# Mutating a nanobody against an Lrp family regulator

The surface covered by this nanobody ran from one face of a helix, across a short loop and onto the neighboring β-strands of its target, a DNA-binding Lrp family transcriptional regulator from Phyllobacterium. Both the structures and the effects on binding described here were computed, not measured.

Target sequence: MKPVFLQLQCAPGKTYEVAKTLFEREIVSELYSTSGEFDLLAKIYIPEDQDIGKFININVLDIAGIARSLTTLTFTAF

Starting nanobody: QVQLVESGGGSVQAGGSLRLSCAASGSISSDSYMGWYRQAPGKQRELVAAITGNGYAFYADFVKGRFTISRDNAKNTVYLQMNSLKPEDTAVYYCKARDFEGSESFGKGSYWGQGTQVTVSS

Predicted complex (target, then binder):
Amino acid sequence: MKPVFLQLQCAPGKTYEVAKTLFEREIVSELYSTSGEFDLLAKIYIPEDQDIGKFININVLDIAGIARSLTTLTFTAF
Amino acid sequence: QVQLVESGGGSVQAGGSLRLSCAASGSISSDSYMGWYRQAPGKQRELVAAITGNGYAFYADFVKGRFTISRDNAKNTVYLQMNSLKPEDTAVYYCKARDFEGSESFGKGSYWGQGTQVTVSS
Repeated sequence: MKPVFLQLQCAPGKTYEVAKTLFEREIVSELYSTSGEFDLLAKIYIPEDQDIGKFININVLDIAGIARSLTTLTFTAF
Repeated sequence: QVQLVESGGGSVQAGGSLRLSCAASGSISSDSYMGWYRQAPGKQRELVAAITGNGYAFYADFVKGRFTISRDNAKNTVYLQMNSLKPEDTAVYYCKARDFEGSESFGKGSYWGQGTQVTVSS
């Protein structure tokens, strides 16, 4: 599996329900509550045989309560 | 290969407390999900609490602040402190771990413990 970082902006009062759904999908290895424009920062693992954009659309962005998302891809560390 | 061993179950009167432990034998990364599920007779297994590698904890609604999950990554162990126990908490409690590193497919790298019985009498 390969890791990506996902910042989520949630509808008012929906952050907990979004986090709950992410946990239930068992795709999150790290989760942070954040300040600023976004409410959550998640480290999401994606199967290596899957398209990243498609995986996120199907497994994350269908969750009720997400207003915006920003995906940050990672590469091999130096 | 990872094996999960639960302990700390037993019988207790309503209002009492138990602390469950789940130790992983073998290598499990800090980039792992660990959690507790329970199954009462005739019911489906349900999530009780879960914790990420960075210590973010989630609880099912029925917990209502009575349980606390914690994790010691140095010992590869997850704990469930159960307070104010009720007869409806009677179930077999299972530990689950999902190790994301080294897995190529969603669902692989998942491990279940054998379960520990918790019985709460009125």

Residues are numbered sequentially along each chain, not by an antibody scheme. On the target, the helix presented Tyr16, Lys20 and Phe23, the loop held Glu26 to Val28, and the strands supplied Ser29 to Tyr32, Lys43 and Tyr45, with the terminal Met1 nearby. Every mutation was made in the nanobody, and each variant was built on and compared with the incumbent, the best design up to that point.

## 1. Tyr56Gly

Tyr56 in CDR2 rested against the target's Phe23 and Leu31, and glycine removed its entire side chain. The variant ranked about level with the starting design, which remained the incumbent. Its pose was uncertain, so the tie only hinted that the ring was dispensable.

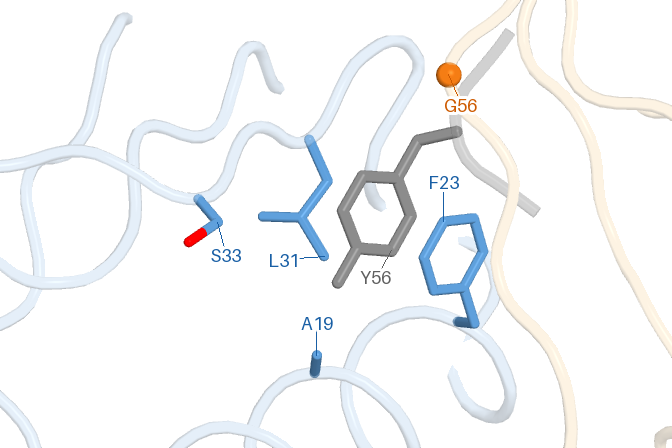
Tyr56Gly near the target's Phe23 and Leu31, with the old side chain in gray, the new residue in orange and target residues in blue. Here and below, any dashes link polar atoms that lie close in one sampled model; the description keeps to bonds found in a majority of the models.

## 2. Asn54Thr and Glu101Ala

Asn54 in CDR2 lay against the target's Glu30 and Tyr32 and hydrogen-bonded to the backbone of Leu31, while Glu101 in CDR3 only grazed the target's Tyr45. Replacing them with threonine and alanine was predicted to weaken binding. No reliable pose emerged. The shorter threonine may have failed to reach the target's backbone, but the two mutations could not be separated.

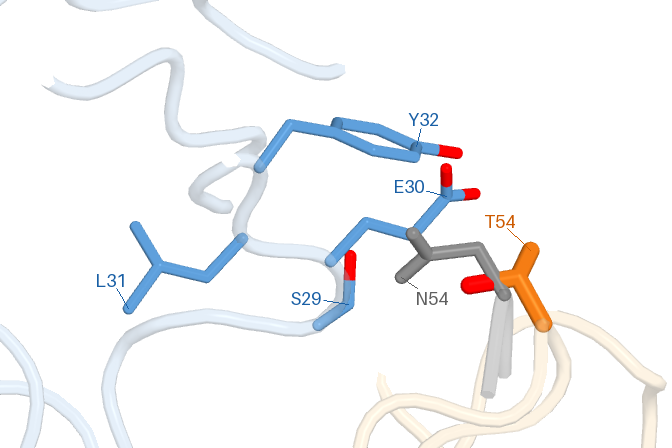
Asn54Thr beside the target's Glu30, Leu31 and Tyr32.

## 3. Phe100Ser

Phe100 in CDR3 was nestled among the target's Met1, Tyr45 and the stretch from Glu26 to Ser29. Serine in its place was disfavored by the calculation, and the complex could not be modelled with confidence. A small polar group probably could not replace the broad nonpolar surface of the ring.

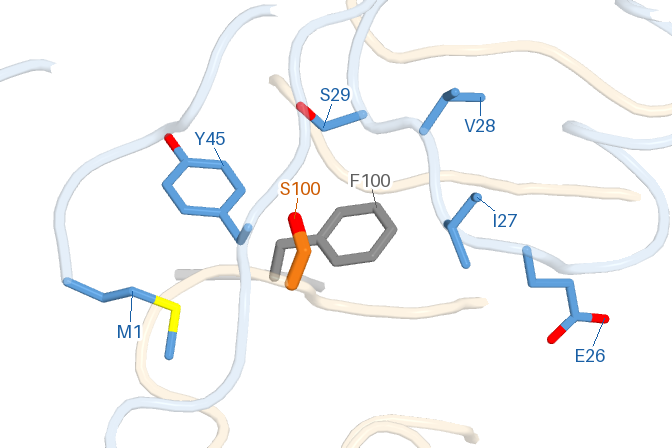
Phe100Ser among the target's Met1, Glu26 to Ser29, and Tyr45.

## 4. Thr52Arg

This mutation put arginine in place of CDR2's Thr52, which touched the target's Phe23 and Ser29. The variant ranked lower and gave no dependable pose. A long, charged side chain may have been hard to accommodate where the nanobody lay so close to the target.

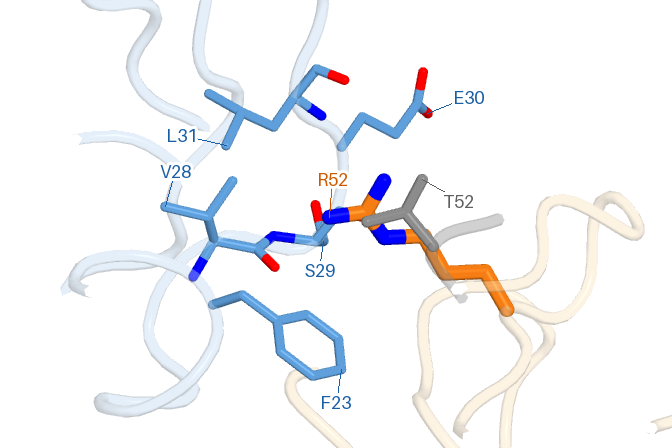
Thr52Arg near the target's Phe23 and Val28 to Leu31.

## 5. Arg98Ser

Arg98 in CDR3 made only glancing contact with the target's Met1 and Glu26. Changing it to serine was predicted to diminish binding, and the pose was uncertain. Such faint contacts did not explain the loss, although the arginine may have supported the shape of CDR3 or offered positive charge near the acidic target residue.

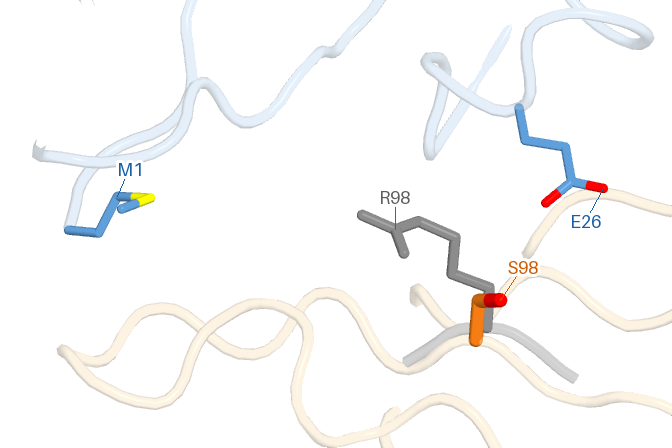
Arg98Ser near the target's Met1 and Glu26.

## 6. Arg98Asn and Phe100Trp

Here asparagine replaced the peripheral Arg98, and tryptophan replaced Phe100, the ring lying on the target's loop and Tyr45. The calculation disfavored the pair and settled on no trustworthy pose. The larger ring may have fitted poorly, but removing Arg98 had already been costly alone, so tryptophan could not be singled out. The starting design was still the incumbent.

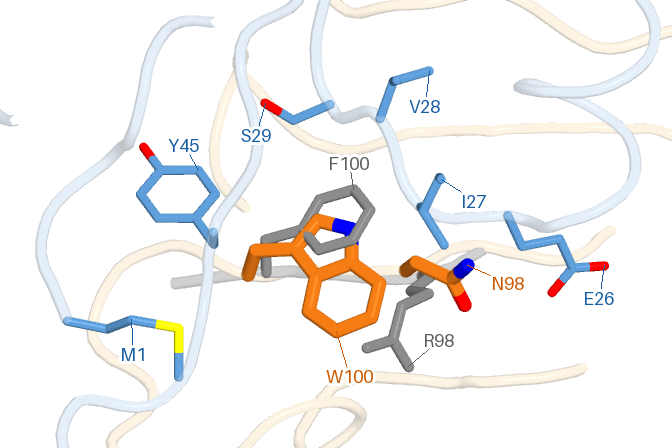
Arg98Asn and Phe100Trp with the target's Met1, Glu26 to Ser29, and Tyr45.

## 7. Tyr33Leu

Tyr33 in CDR1 leaned on the target's Phe23 and Glu26, where the helix gave way to the loop. Leucine there was predicted to strengthen binding greatly, and this variant became the incumbent.

Leu33 touched the same residues, and the gains appeared elsewhere. The nanobody's Asp61 now contacted and hydrogen-bonded to the target's Tyr16, and its Lys96 packed against the target's Glu26. A smaller side chain probably let the two surfaces settle together more closely.

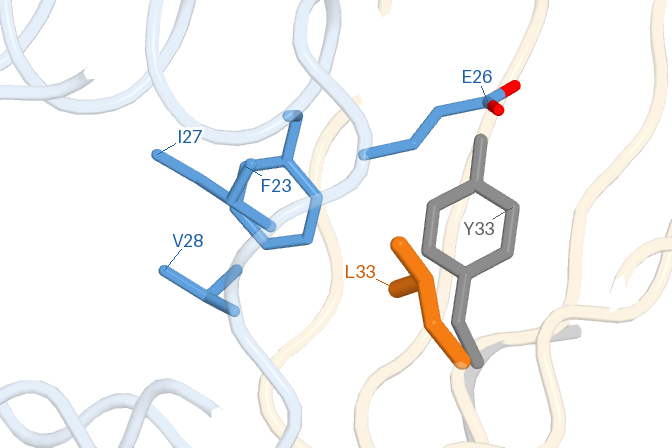
Tyr33Leu facing the target's Phe23 and Glu26.

## 8. Asn54Arg

Asn54, with its hydrogen bond to the target's Leu31 backbone and its contacts with Glu30 and Tyr32, was now changed alone to arginine. The variant ranked far below the incumbent. With no credible pose the reason remained an inference, but neither replacement tried here kept asparagine's short amide, which is well suited to bonding with an exposed strand. The nearby negative charge of the target's Glu30 was evidently not enough to favor arginine.

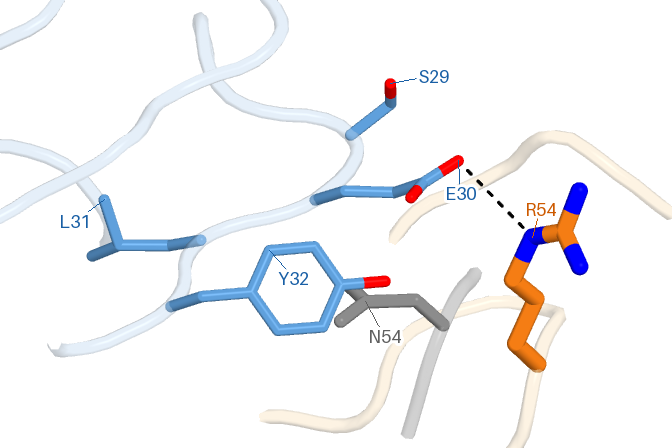
Asn54Arg alongside the target's Ser29 to Tyr32.

## 9. Ser103Ile

Ser103 in CDR3 shared a main-chain hydrogen bond with the target's Met1. Isoleucine at this position was predicted to weaken binding. It packed against that methionine, but the main-chain bond disappeared, as did a hydrogen bond and packing that the incumbent's Glu101 made with the target's Tyr45. The bulky, β-branched residue may have shifted CDR3.

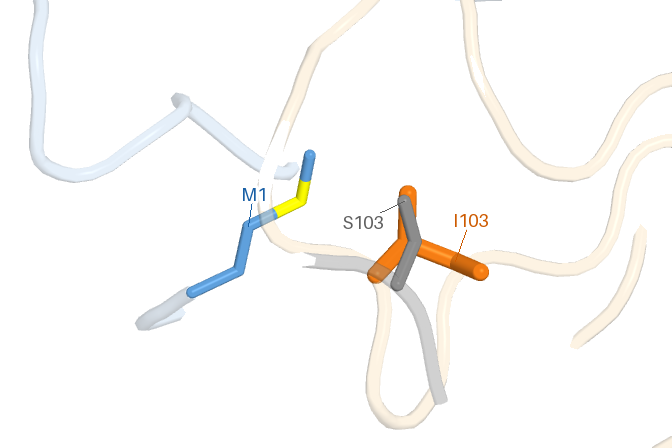
Ser103Ile next to the target's Met1.

## 10. Leu33Thr and Gly53Ser

Leu33 sat against the target's Phe23 and Glu26, and Gly53 in CDR2 paired its backbone with that of the target's Ser29. Threonine and serine at these positions were favored by the calculation, and both were carried forward in a new incumbent.

Thr33 kept contact with the target's Phe23 and exchanged Glu26 for Ser29. Ser53 retained the backbone pairing and added a side-chain hydrogen bond to the same target residue's main chain. Farther along CDR2, Phe58 reached the target's Leu31, and the backbone of Tyr59 bonded to the target's Lys20. In return, the nanobody's Tyr37 lost its hydrogen bond to the target's Glu26, and its Thr52 drew away from Ser29 and Glu30. Small hydroxyl-bearing residues seemed to suit the strand edge, though neither mutation could be credited alone.

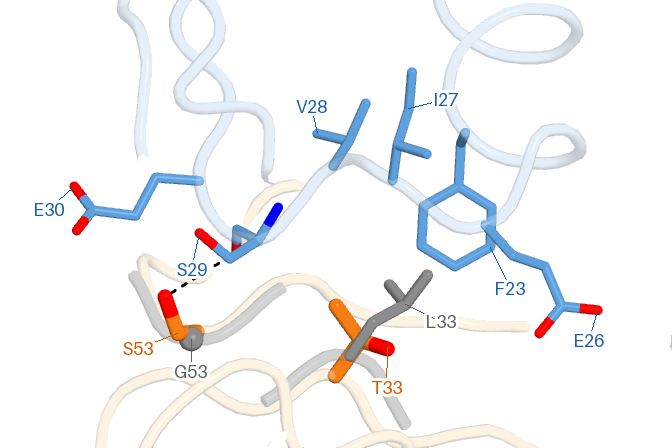
Leu33Thr and Gly53Ser near the target's Phe23, Glu26 and Ser29.

## 11. Thr52Met and Ser53Asn

In CDR2, Thr52 now touched only the target's Phe23, while Ser53 was hydrogen-bonded to the target's Ser29. Enlarging them to methionine and asparagine was predicted to diminish binding sharply.

The model nevertheless gained contacts. Met52 extended to the target's Val28, Ser29 and Leu31, and the framework's Leu47 met the target's Phe23. Asn53 kept the backbone pairing but traded serine's extra bond for packing and a hydrogen bond with the target's Glu30. That trade or local crowding may have been responsible, but the contacts did not clearly account for so large a drop.

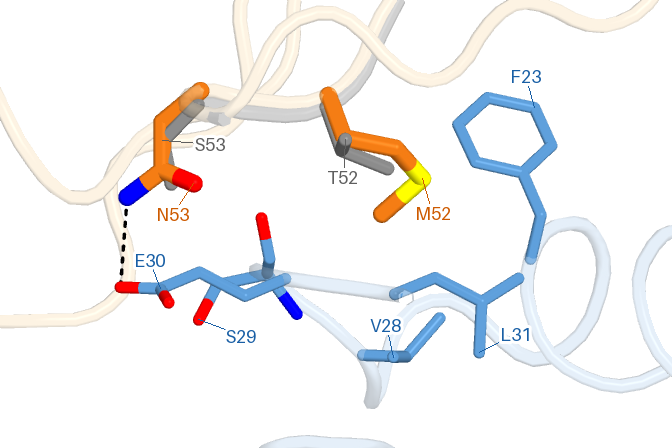
Thr52Met and Ser53Asn against the target's Phe23 and Val28 to Leu31.

## 12. Asp31Asn and Tyr56Leu

Asp31 in CDR1 formed a salt bridge with the target's Lys43 and hydrogen bonds with Ser29 and Tyr45, while sitting near the like-charged Glu30. Tyr56 rested on the target's Leu31. With asparagine and leucine in their places, the variant ranked lower.

Leu56 kept its contact and Asn31 kept the hydrogen bonds, but both the salt bridge and the like-charge pairing were gone. The salt bridge may have been worth more than the repulsion cost, although an effect of the leucine could not be excluded.

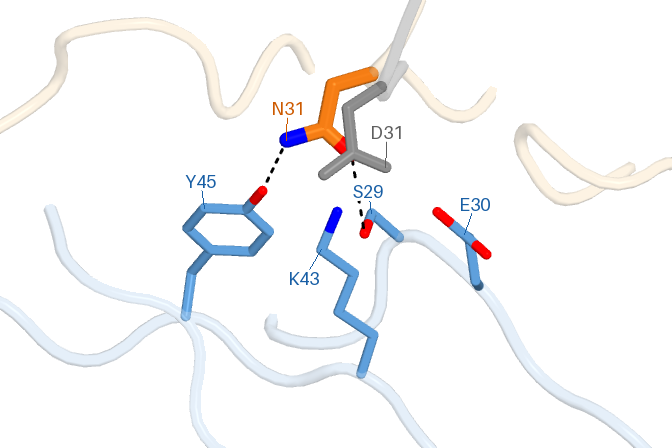
Asp31Asn among the target's Ser29, Glu30, Lys43 and Tyr45.

## 13. Ser103Ala

In the current incumbent, CDR3's Ser103 had no lasting contact with the target. Alanine left predicted binding essentially unchanged and was not kept. Ala103 touched the target's Met1 and formed a main-chain hydrogen bond with it, but contacts with a potentially mobile chain end may have been worth little.

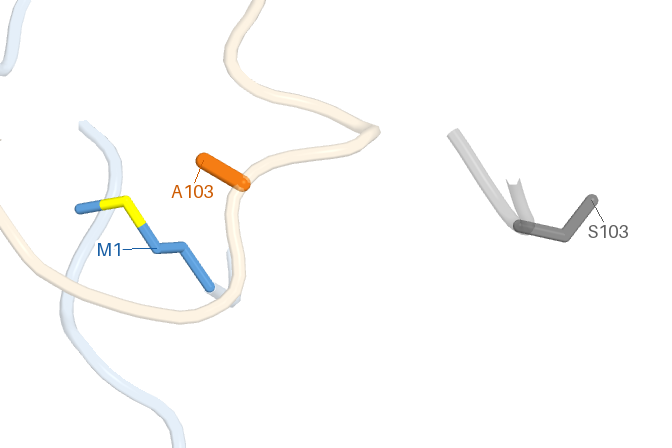
Ser103Ala near the target's Met1, with the old nanobody laid onto the new pose.

## 14. Lys108Glu

This mutation reversed the charge of Lys108, a CDR3 residue with no stable partner on the target. The calculation showed no real preference, and the incumbent stayed. Glu108 found no partner either, suggesting that charge mattered little at this position.

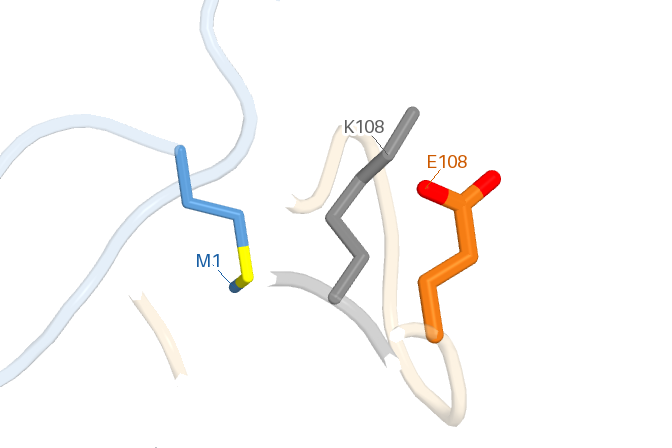
Lys108Glu with the target's Met1.

## 15. Asp31Glu

Glutamate lengthened Asp31 by one methylene while preserving the charge that paired with the target's Lys43, close to Ser29, Glu30 and Tyr45. The mutation was predicted to boost binding and was adopted into the incumbent.

Glu31 kept the salt bridge and the hydrogen bond to the target's Ser29, and it remained near the like-charged Glu30. It gave up the hydrogen bond to the target's Tyr45 but still lay against that ring, and now also packed on Ser29, Glu30 and Lys43. The extra length probably filled this patch better without sacrificing the charge pair.

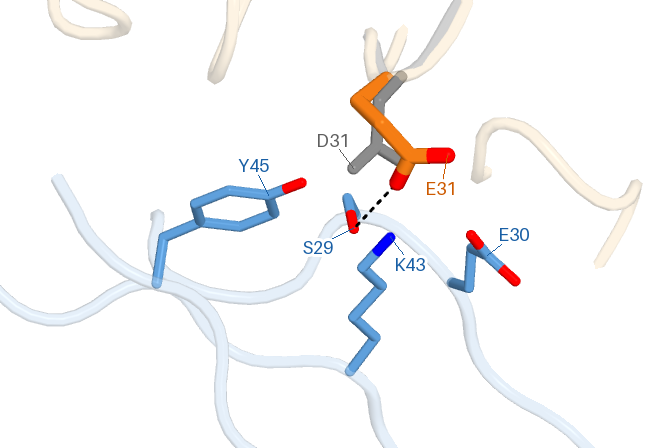
Asp31Glu surrounded by the target's Ser29, Glu30, Lys43 and Tyr45.

## 16. Ser103Ala with Glu31 in place

Ser103, still without a consistent target contact, was again changed to alanine. The variant ranked about the same as the incumbent, so serine stayed. This time Ala103 made no persistent contact, supporting the idea that its earlier bond to the target's Met1 was incidental.

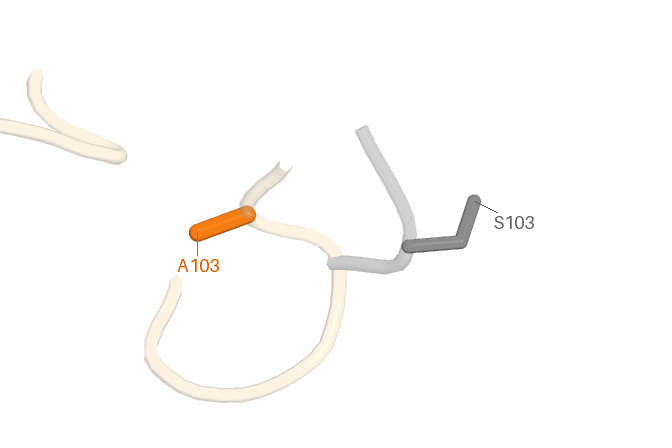
Ser103Ala, with the old nanobody laid onto the new pose and no target residue close enough to be drawn.

## The resulting design

The best design overall was variant 15, which differed from the start by Asp31Glu, Tyr33Thr and Gly53Ser. It ranked far higher than the starting nanobody, and its interface was predicted with confidence.

Final nanobody: QVQLVESGGGSVQAGGSLRLSCAASGSISSESTMGWYRQAPGKQRELVAAITSNGYAFYADFVKGRFTISRDNAKNTVYLQMNSLKPEDTAVYYCKARDFEGSESFGKGSYWGQGTQVTVSS

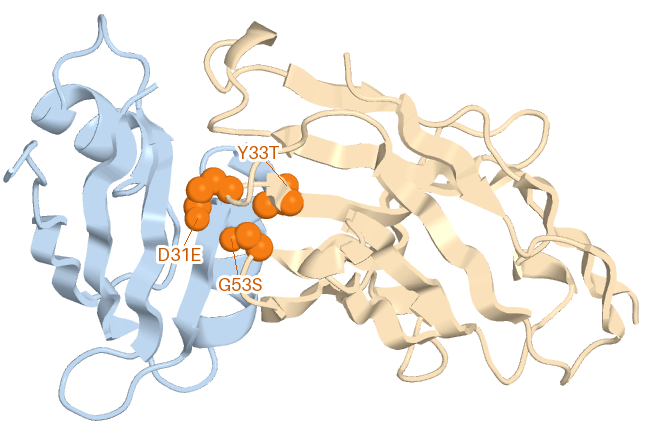
The whole final complex, with the target in pale blue, the nanobody in pale orange and the side chains that differ from the start as orange spheres.

## What this target wants from a binder

The predictions favored a close fit along the target's strand from Ser29 to Tyr32. On the nanobody, that meant compact residues at positions 33, 52 and 53, with Ser53 and Asn54 hydrogen-bonding to the target's backbone. The clearest single gain came from replacing Tyr33 with a smaller side chain.

Aromatic residues flanked this center. The nanobody's Phe100 covered the target's loop and Tyr45, while its Phe58, never mutated, lay along the helix and reached the target's Leu31. An acidic residue at position 31, preferably glutamate, paired with the target's Lys43. The final model also joined the nanobody's Lys96 to the target's Glu26, and its Glu101 to the target's Tyr45.

The calculations argued against long side chains at nanobody positions 52 to 54, serine at 100, isoleucine at 103 and the loss of Arg98, and more tentatively against neutralizing position 31. Alanine at 103 and a reversed charge at 108 made little difference. Added contacts did not by themselves improve predicted binding, and the favored mutations kept the backbone hydrogen bonds to the target's strand in place.